Sequence variants of an antibody Fv against a cichlid CARD domain-containing protein

The target, a CARD domain-containing protein from Cichlidae or one domain of it: MACFLLPLLAAPWRCGIRTFVQRVTVENLTQLLEALVIDNVLNELEKERIQEINQSRADKARDFIDTVKKKGEKACRIMISHLRTIDPTVSCQLGLSSGPSAHLGEIK

The starting Fv: VH: EVQLVESGGGLVQPGRSLRLSCTASGFTFSNYPMDWVRQAPGKGLEWVAEILTPYSDGHTEYAESVKGRFTISRDDSKSIVYLQMNSLRTEDTALYYCTRFSYTKLPSGGLELDRVWGKGTTVTVSS VL: DIQMTQSPSSVSASVGDRVTITCRASQSGNSFINWYQQKPGKAPKLLIYKASTLQSGVPSRFSGSGSGTDFTLTISSLQPEDFASYFCQQHNLGSWTFGGGTKVEME

This is the structural model for those sequences.
């Protein structure tokens, strides 16, 4: 079953793979990887592979997303649930903010 | 400042229903997954249910012991998480905790778990 | 479904003693165990996450170790405030499992 990284079913909330790759910092990506290992969505080998095999931040972000997608829809929903607490500014910029302004990258 | 306050517990007969509430304050409620964890008298902890954020479409998970009988839900406009408990059994007797799970960024660049618990609300199922 | 078997169920100890609590998962492949302390009438308090990482504000006499299926919480020199119940816990893709708990009591 394919995983959606964005809650497209909740129409005012959108976040594209391209936008995530453009916006996520190395620091926040590292923290997302750590969170998913703690939650047992990823293991240490997968985290290390993503960080070691890819030279650029953008390639690491793409590999991260691809790896989580392969884990299935539950894994993607867990990842999205942590995105907003690890980096609220990325969430707002990706349109994941809460409330009436959900289409905009407003900072909460 | 972060607080979780459970309510709605009480004495109820087997087969009946009860709805627990947990009111959250001091944080942006819609950004956090929420869980219910229970503890029977003199026993250990048992996870009951989890609800993810609206950004994950409010995805829910349940322990096998309650699946089909209990429903977790959230009202993000009121900062409340609910546990609707149907077809109650004597083994559902417990103190029910509401919890919030999150991470805090460390200066080293790693994460620290940050889990907040309420004080709990008691459910007694007895004939 | 992953089961967590925690032992012993209780231990009698004195201040200054070394206390070791073990937790065994029914299946290998899970990365991390968390450890909680619970005093009577209080909510659980997180001590250790990722098997060995100490939560901020937790004294260094607490330590965790282990991997695969076998995990250990050690209190190197028991203090009066350490008499409590201890629980291991892990996540498995959206669900949680707790061990049965260990009560550490004054001798």
């Amino acid at each position: 079953m394919a995983c959606f990284l964005l809650p497209l079913l909740a129409a005012p909330w959108r976040c594209g793979i391209r936008t995530f790759v453009q916006r996520v910092t190395v620091e926040n990506l590292t923290q997302l990887l750590e969170a998913l290992v703690i939650d047992n969505v990823l293991n240490e080998l997968e985290k290390e592979r993503i960080q070691e095999i890819n030279q650029s931040r953008a390639d690491k972000a793409r590999d991260f997303i691809d790896t989580v997608k392969k884990k299935g829809e539950k894994a993607c929903r867990i990842m999205i649930s942590h995105l907003r607490t690890i980096d609220p500014t990325v969430s707002c910029q990706l349109g994941l903010s809460s409330g009436p302004s959900a289409h905009l990258g407003e900072i909460k | 400042e972060v607080q979780l306050v459970e309510s709605g517990g009480g004495l109820v007969q087997p087969g009946r229903s009860l709805r627990l509430s947990c009111t959250a304050s001091g944080f942006t409620f819609s950004n956090y997954p929420m869980d219910w964890v229970r503890q029977a008298p003199g026993k250990g902890l048992e996870w009951v249910a989890e609800i993810l954020t609206p950004y994950s479409d409010g995805h829910t998970e349940y322990a096998e012991s309650v699946k089909g009988r209990f429903t977790i839900s959230r009202d993000d406009s009121k900062s409340i998480v609910y546990l609707q408990m149907n077809s109650l059994r004597t083994e559902d007797t417990a103190l029910y905790y509401c919890t919030r799970f999150s991470y805090t960024k460390l200066p080293s660049g790693g994460l620290e778990l940050d889990r907040v618990w309420g004080k709990g609300t008691t459910v007694t199922v007895s004939s | 479904d992953i089961q967590m078997t925690q032992s012993p169920s209780s231990v009698s100890a004195s201040v200054g003693d070394r206390v070791t609590i073990t937790c065994r998962a029914s299946q290998s492949g899970n990365s991390f165990i968390n450890w909680y302390q619970q005093k009577p009438g209080k909510a659980p308090k997180l001590l250790i996450y990722k098997a060995s990482t100490l939560q901020s504000g937790v004294p260094s006499r607490f330590s965790g170790s282990g991997s695969g299926t076998d995990f250990t919480l050690t209190i190197s020199s028991l203090q009066p405030e350490d008499f409590a119940s201890y629980f291991c816990q892990q996540h498995n893709l959206g669900s949680w499992t707790f061990g049965g708990g260990t009560k550490v009591e004054m001798e």

The site is mostly helical. The heavy chain meets target residues K74 to T85, while CDR-H3 and the light chain share target residues Q31 to V41. Binder residues are marked heavy or light, all others belong to the target, and numbering is sequential along each chain. All structures and effects on binding are computed rather than measured. Each step edits the reference, the best design so far, and is compared with it.

Step 1 combines heavy G110Q, light K50I and light L93K, and predicted binding deteriorates sharply. In the reference, light K50 forms a salt bridge with E34, light L93 rests against V41, and heavy G110 grazes Q31. The variant cannot be placed reliably, so the cause is uncertain, but it gives up a charge pair and may bring a lysine near the like charge of K74.

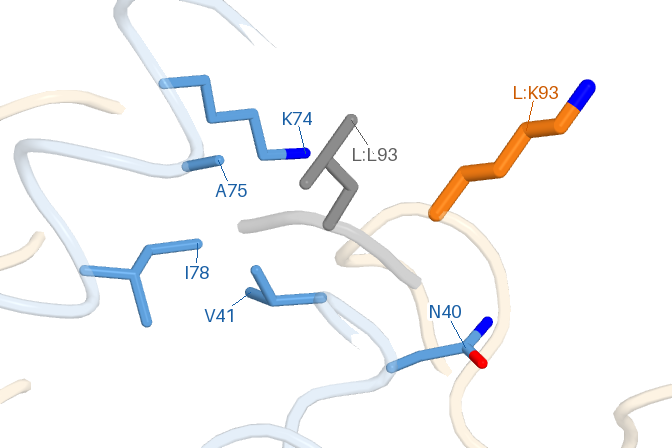
Light L93K near target N40, V41 and K74, with the old side chain gray, the new one orange and target residues blue. Here and below, any dashes link polar atoms that lie close in one sampled model; the description keeps to bonds found in a majority of the models.

Step 2, heavy L52A with heavy Y55G, is expected to compromise binding severely. Heavy L52 lies across R77, I78 and S81, and heavy Y55 hydrogen bonds to R84. Trimming both leaves no dependable model of the complex, perhaps because too little side chain remains to cover the helix.

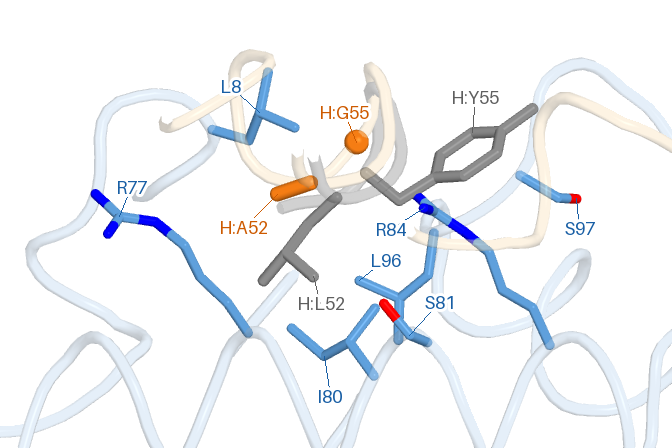
Heavy Y55G and L52A with target R77, I80, S81 and R84.

In step 3, heavy S56Q and light K50N greatly loosen the modelled grip. Heavy S56 hydrogen bonds to the backbone of R77 and S81, a close approach that a longer glutamine may not fit. Asparagine at light 50 cannot keep the salt bridge to E34. No clear binding mode emerges to distinguish these explanations.

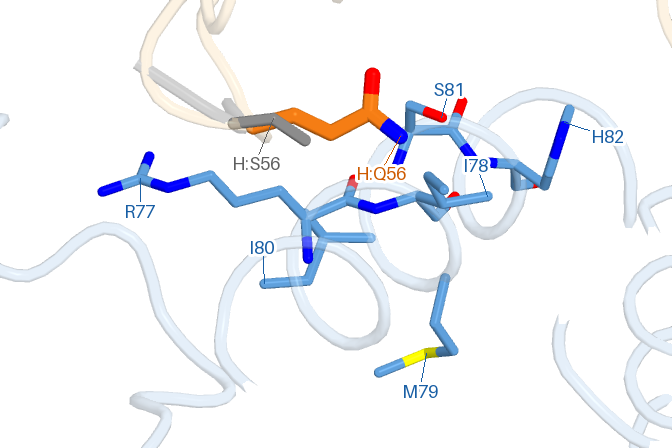
Heavy S56Q, laid onto the reference pose, with target R77, I78 and S81.

Step 4 introduces heavy D57Y, light N30S and light G94H, which are predicted to lower binding steeply. Light N30 hydrogen bonds to N40, while heavy D57 skims R77 and light G94 skims I78. The variant's placement is uncertain; the new rings could crowd the helix, and serine may fall short of N40.

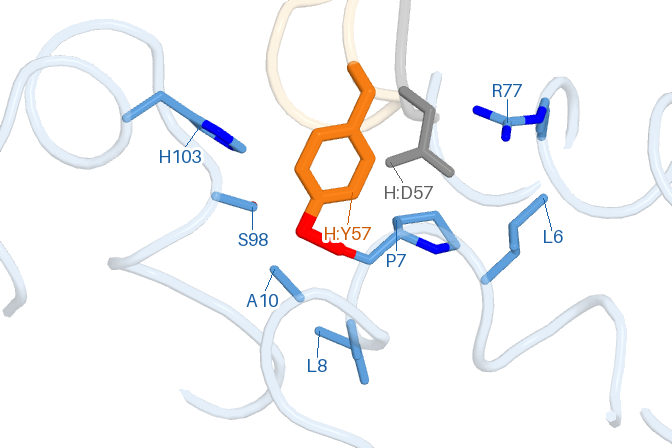
Heavy D57Y with target L8, R77, S98 and H103.

In step 5, heavy Y32P and light K50E give a computed interface far worse than that of the reference. Proline removes the ring that meets T85 and may distort CDR-H1, while glutamate turns the partner of E34 into a like charge. Both explanations are inferences, since the variant finds no reliable orientation.

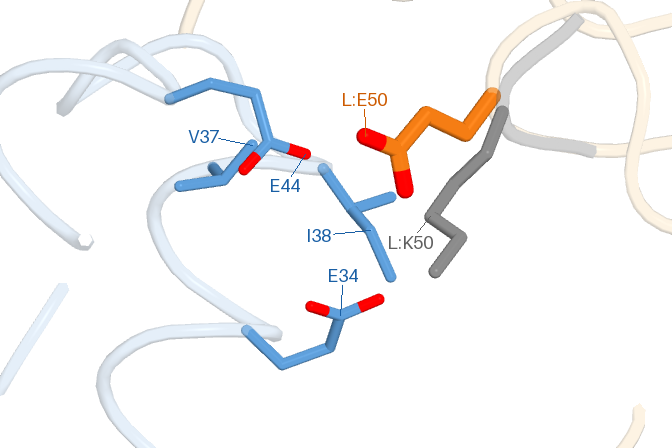
Light K50E, laid onto the reference pose, with target E34, I38 and E44.

For step 6, heavy P107N with heavy S108G, the predicted outcome is a gain in binding. Neither old residue contacts the target steadily, and afterward heavy G108 only brushes E27. Nearby, heavy Y103 exchanges its hydrogen bonds to A35 and D39 for one to H82, and its contact with I38 for one with I86. A more flexible CDR-H3 may let the tyrosine resettle. Both edits enter the reference.

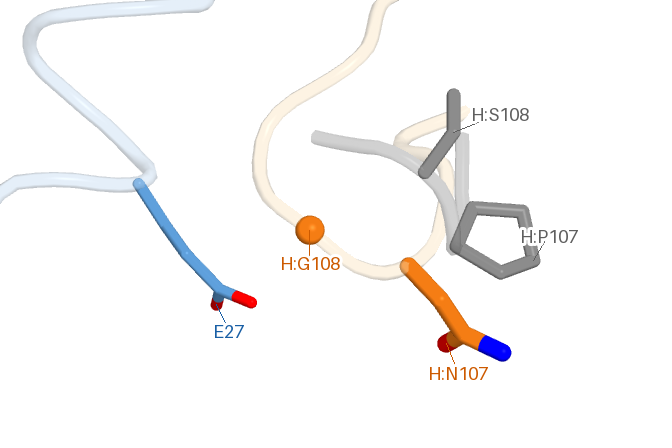
Heavy S108G and P107N near target E27, with the old binder laid onto the new pose.

After heavy T53L and P54N in step 7, modelled binding deteriorates greatly. The leucine keeps contact with S81 and adds R84, while heavy 54 has no steady contact in either form. However, heavy L52 leaves S81, and heavy S56 loses its packing against R77 and its bond to that backbone. Added bulk or the loss of proline's rigidity may displace CDR-H2.

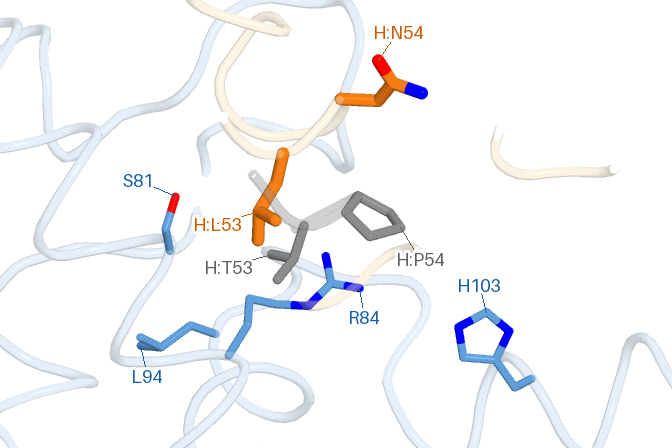
Heavy T53L and P54N with target S81 and R84.

Step 8, light F32V with light L93E, is expected to improve binding. The compact valine touches I38 as well as V37, where phenylalanine meets only V37. The glutamate retains the V41 contact, reaches K74, whose positive charge may suit it, and makes a backbone-to-backbone hydrogen bond with D39. Light N92 gains a bond to N40, although heavy E61 stops packing against K74. Both edits are carried forward.

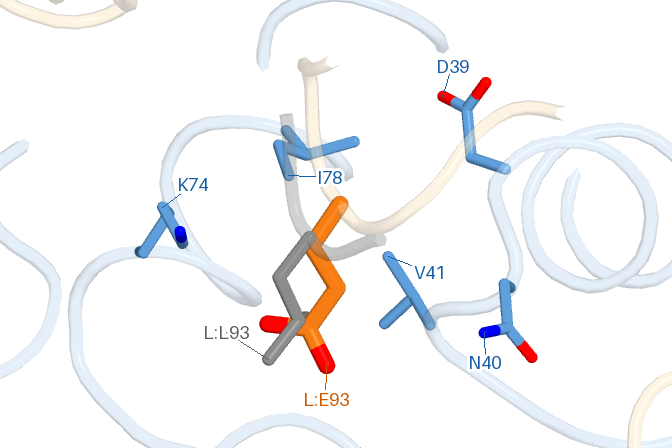
Light L93E with target D39, N40, V41 and K74.

In step 9, heavy K105G, heavy G110S and light N92I loosen the predicted grip drastically. Glycine keeps a hydrogen bond to the I86 backbone but loses the lysine's packing against Q31 and I86. Isoleucine touches N40 without the asparagine's hydrogen bond. These losses apparently outweigh the gains, which include a backbone bond from heavy S110 to Q31.

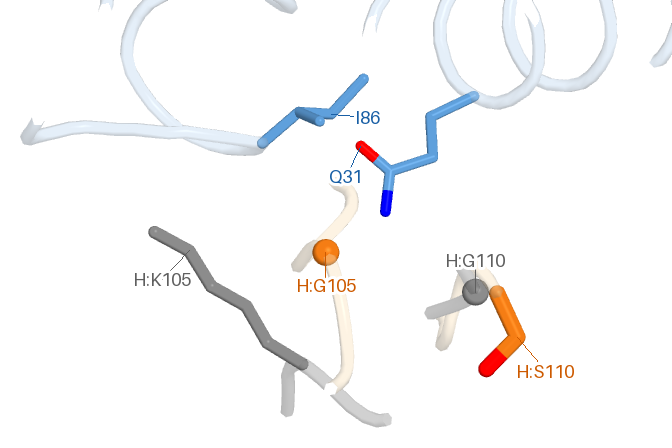
Heavy K105G and G110S with target Q31 and I86, the old binder laid onto the new pose.

Introducing heavy Y32H and N107P in step 10 leaves computed binding about the same. Histidine meets T85 more lightly than tyrosine, and heavy 107 still has no steady contact. New bonds from light K50 to E44 and light G94 to D39 may compensate. Tolerance of the proline hints that heavy G108 matters more in step 6. Neither edit is kept.

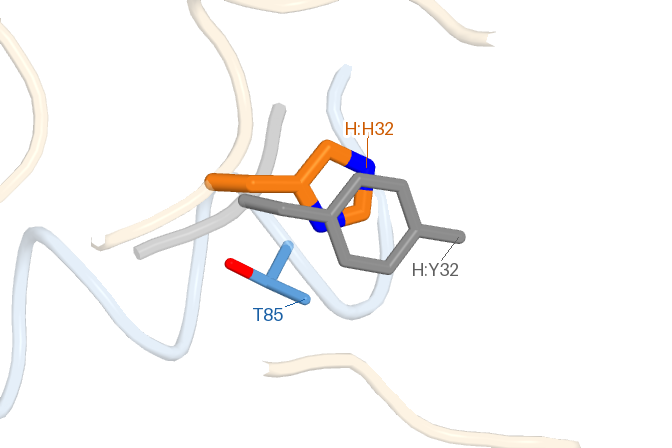
Heavy Y32H beside target T85.

In step 11, heavy Y55G, K105A and G110H give a predicted interface better than that of the reference. Glycine gives up the tyrosine's hydrogen bond to R84, but heavy S30 now bonds to that arginine and the heavy T53 backbone to S81, as if removing the ring lets the loops settle. Alanine loses I86 and only grazes Q31. Histidine packs against and hydrogen bonds to E34, which heavy L111 and light K50 no longer pack against. All three edits are kept. Since heavy Y55G is tolerated here, heavy L52A becomes the likelier cause of the loss in step 2.

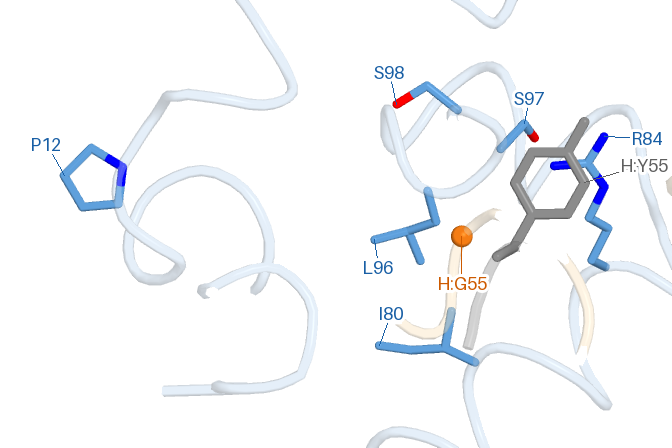
Heavy Y55G with target I80, R84, L96, S97 and S98.

The computed outcome of step 12, heavy G55F with heavy G109T, is a large loss of binding. Both glycines touch the target lightly; phenylalanine instead presses against I80, and threonine only skims T30. The binder shifts and loses the heavy S30 and T53 hydrogen bonds gained in step 11, consistent with a ring at heavy 55 obstructing that arrangement.

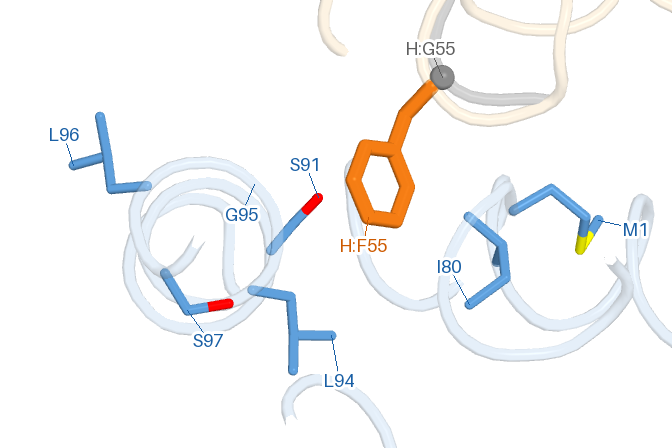
Heavy G55F with target I80, L94, L96 and S97.

With heavy G108S, light V32F and light N92L in step 13, predicted binding deteriorates severely. The first two restore starting residues, replacing a glycine near T30 and the valine against V37 and I38. Leucine, like isoleucine in step 9, lacks an amide to bond with N40. No trustworthy placement is available to separate these effects.

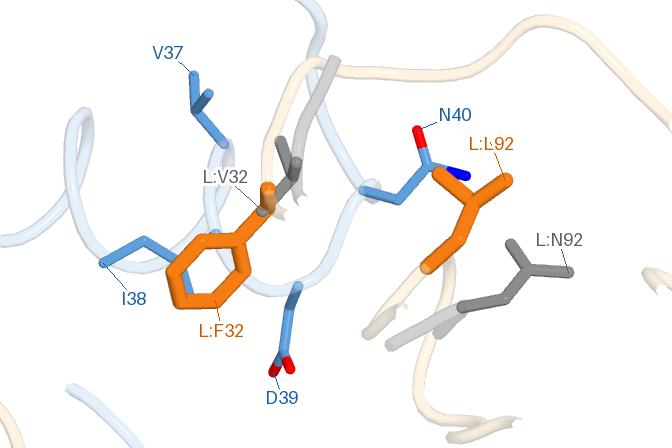
Light V32F and N92L, laid onto the reference pose, with target V37, I38, D39 and N40.

Step 14, heavy P54Q with heavy S56M, is expected to compromise binding greatly. Heavy P54 now rests against R84, and heavy S56 bonds to the backbone of R77 and S81. The variant has no well-defined pose; long, flexible side chains probably fit poorly here, and methionine lacks the serine hydroxyl.

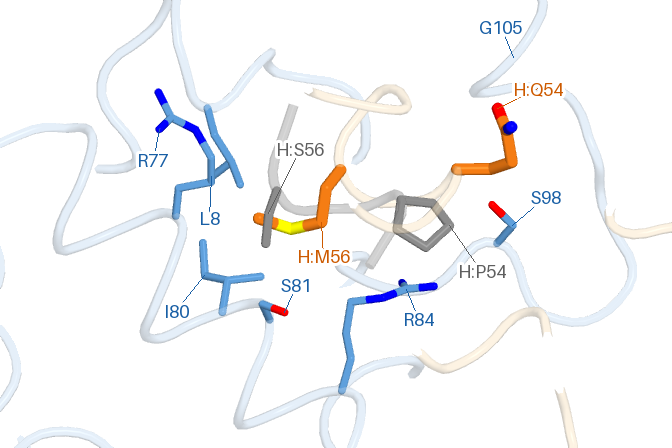
Heavy S56M and P54Q with target R77, I80, S81 and R84.

In step 15, heavy G55A, light N30Q and light E93D loosen the modelled grip sharply. Alanine packs against R84 and L96, which glycine only brushes, while heavy P54 loses R84 and heavy S30 loses its backbone bond to it. Glutamine keeps a hydrogen bond to N40 but loses the packing. Aspartate gains a salt bridge with K74 but loses V41 and the D39 backbone bond, suggesting that fit matters alongside charge.

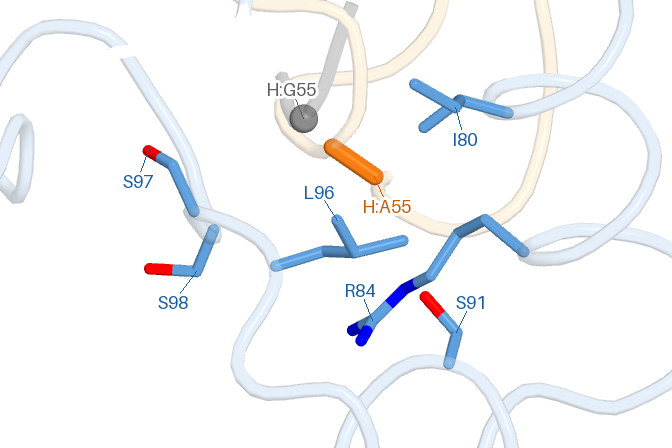
Heavy G55A with target I80, R84 and L96.

Step 16 introduces heavy T53M and light V32M, which are predicted to lower binding drastically. Heavy T53 hydrogen bonds to S81 and touches R84, and light V32 sits against V37 and I38. The complex is not modelled with confidence, but methionine may be too long for sites that accommodate short, branched residues.

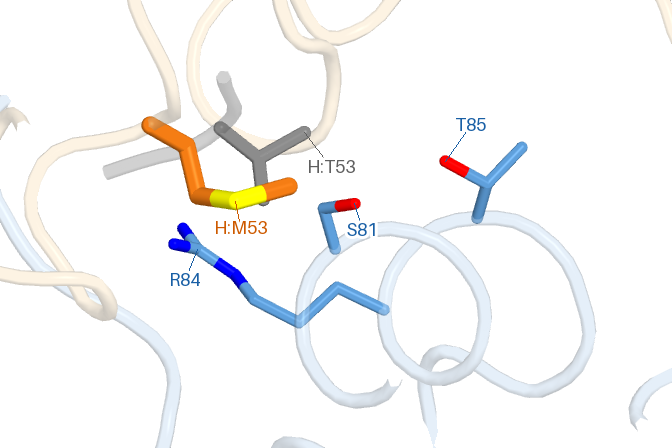
Heavy T53M with target S81, R84 and T85.

In step 17, heavy S56A, D57I and F101P give a computed interface far worse than that of the reference. The edits remove the hydroxyl facing the backbone of R77 and S81, a salt bridge with R77, and the ring against H82. Proline may also bend CDR-H3. The variant lacks a reliable pose, and no single edit can be blamed.

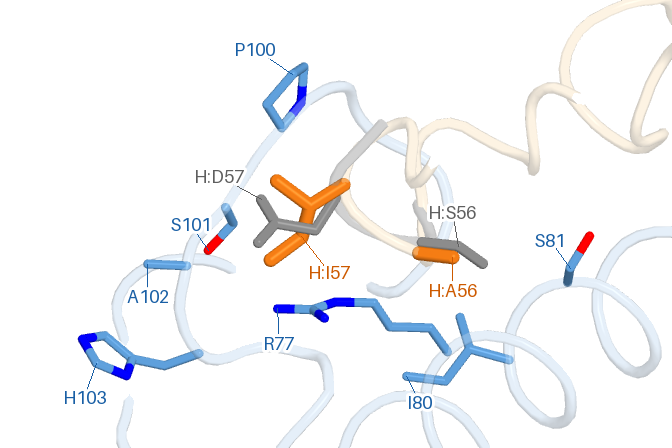
Heavy S56A and D57I, laid onto the reference pose, with target R77, I80 and S81.

The best design overall is that of step 11: VH: EVQLVESGGGLVQPGRSLRLSCTASGFTFSNYPMDWVRQAPGKGLEWVAEILTPGSDGHTEYAESVKGRFTISRDDSKSIVYLQMNSLRTEDTALYYCTRFSYTALNGGHLELDRVWGKGTTVTVSS VL: DIQMTQSPSSVSASVGDRVTITCRASQSGNSVINWYQQKPGKAPKLLIYKASTLQSGVPSRFSGSGSGTDFTLTISSLQPEDFASYFCQQHNEGSWTFGGGTKVEME

It carries heavy Y55G, K105A, P107N, S108G and G110H, with light F32V and L93E. Its predicted binding is far better than that of the start, and its interface is modelled with moderate confidence.

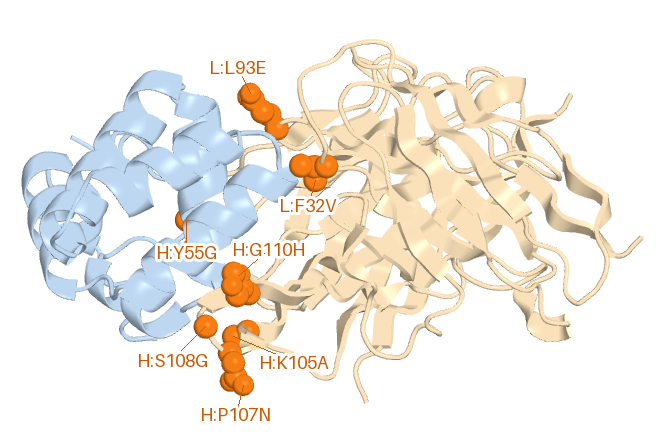
The final complex, target pale blue and binder pale orange, with side chains that differ from the start as orange spheres.

Along the target helix bearing R77, S81 and R84, the predictions favor a compact CDR-H2: leucine at heavy 52 for packing, small hydroxyl residues at heavy 53 and 56, proline at heavy 54 and glycine at heavy 55. Polar heavy S30 and N31 hydrogen bond to R84, acidic heavy D57 and E61 pair with R77 and K74, and aromatic heavy F101 and Y103 cover H82. Across the rest of the site, they favor glycine at heavy 108, histidine at heavy 110 facing E34, valine at light 32 against V37 and I38, asparagines at light 30 and 92 for N40, and glutamate at light 93 between V41 and K74.

The predictions disfavor lengthening heavy 53 or 56, refilling heavy 55, and placing hydrophobic residues at light 92. Every variant that replaces light K50 also ranks far lower, although in the final model this lysine rests against I38 near the like charge of K47. Because all edits come in groups, these preferences describe combinations, and the favored ones pair close-fitting side chains with intact hydrogen bonds.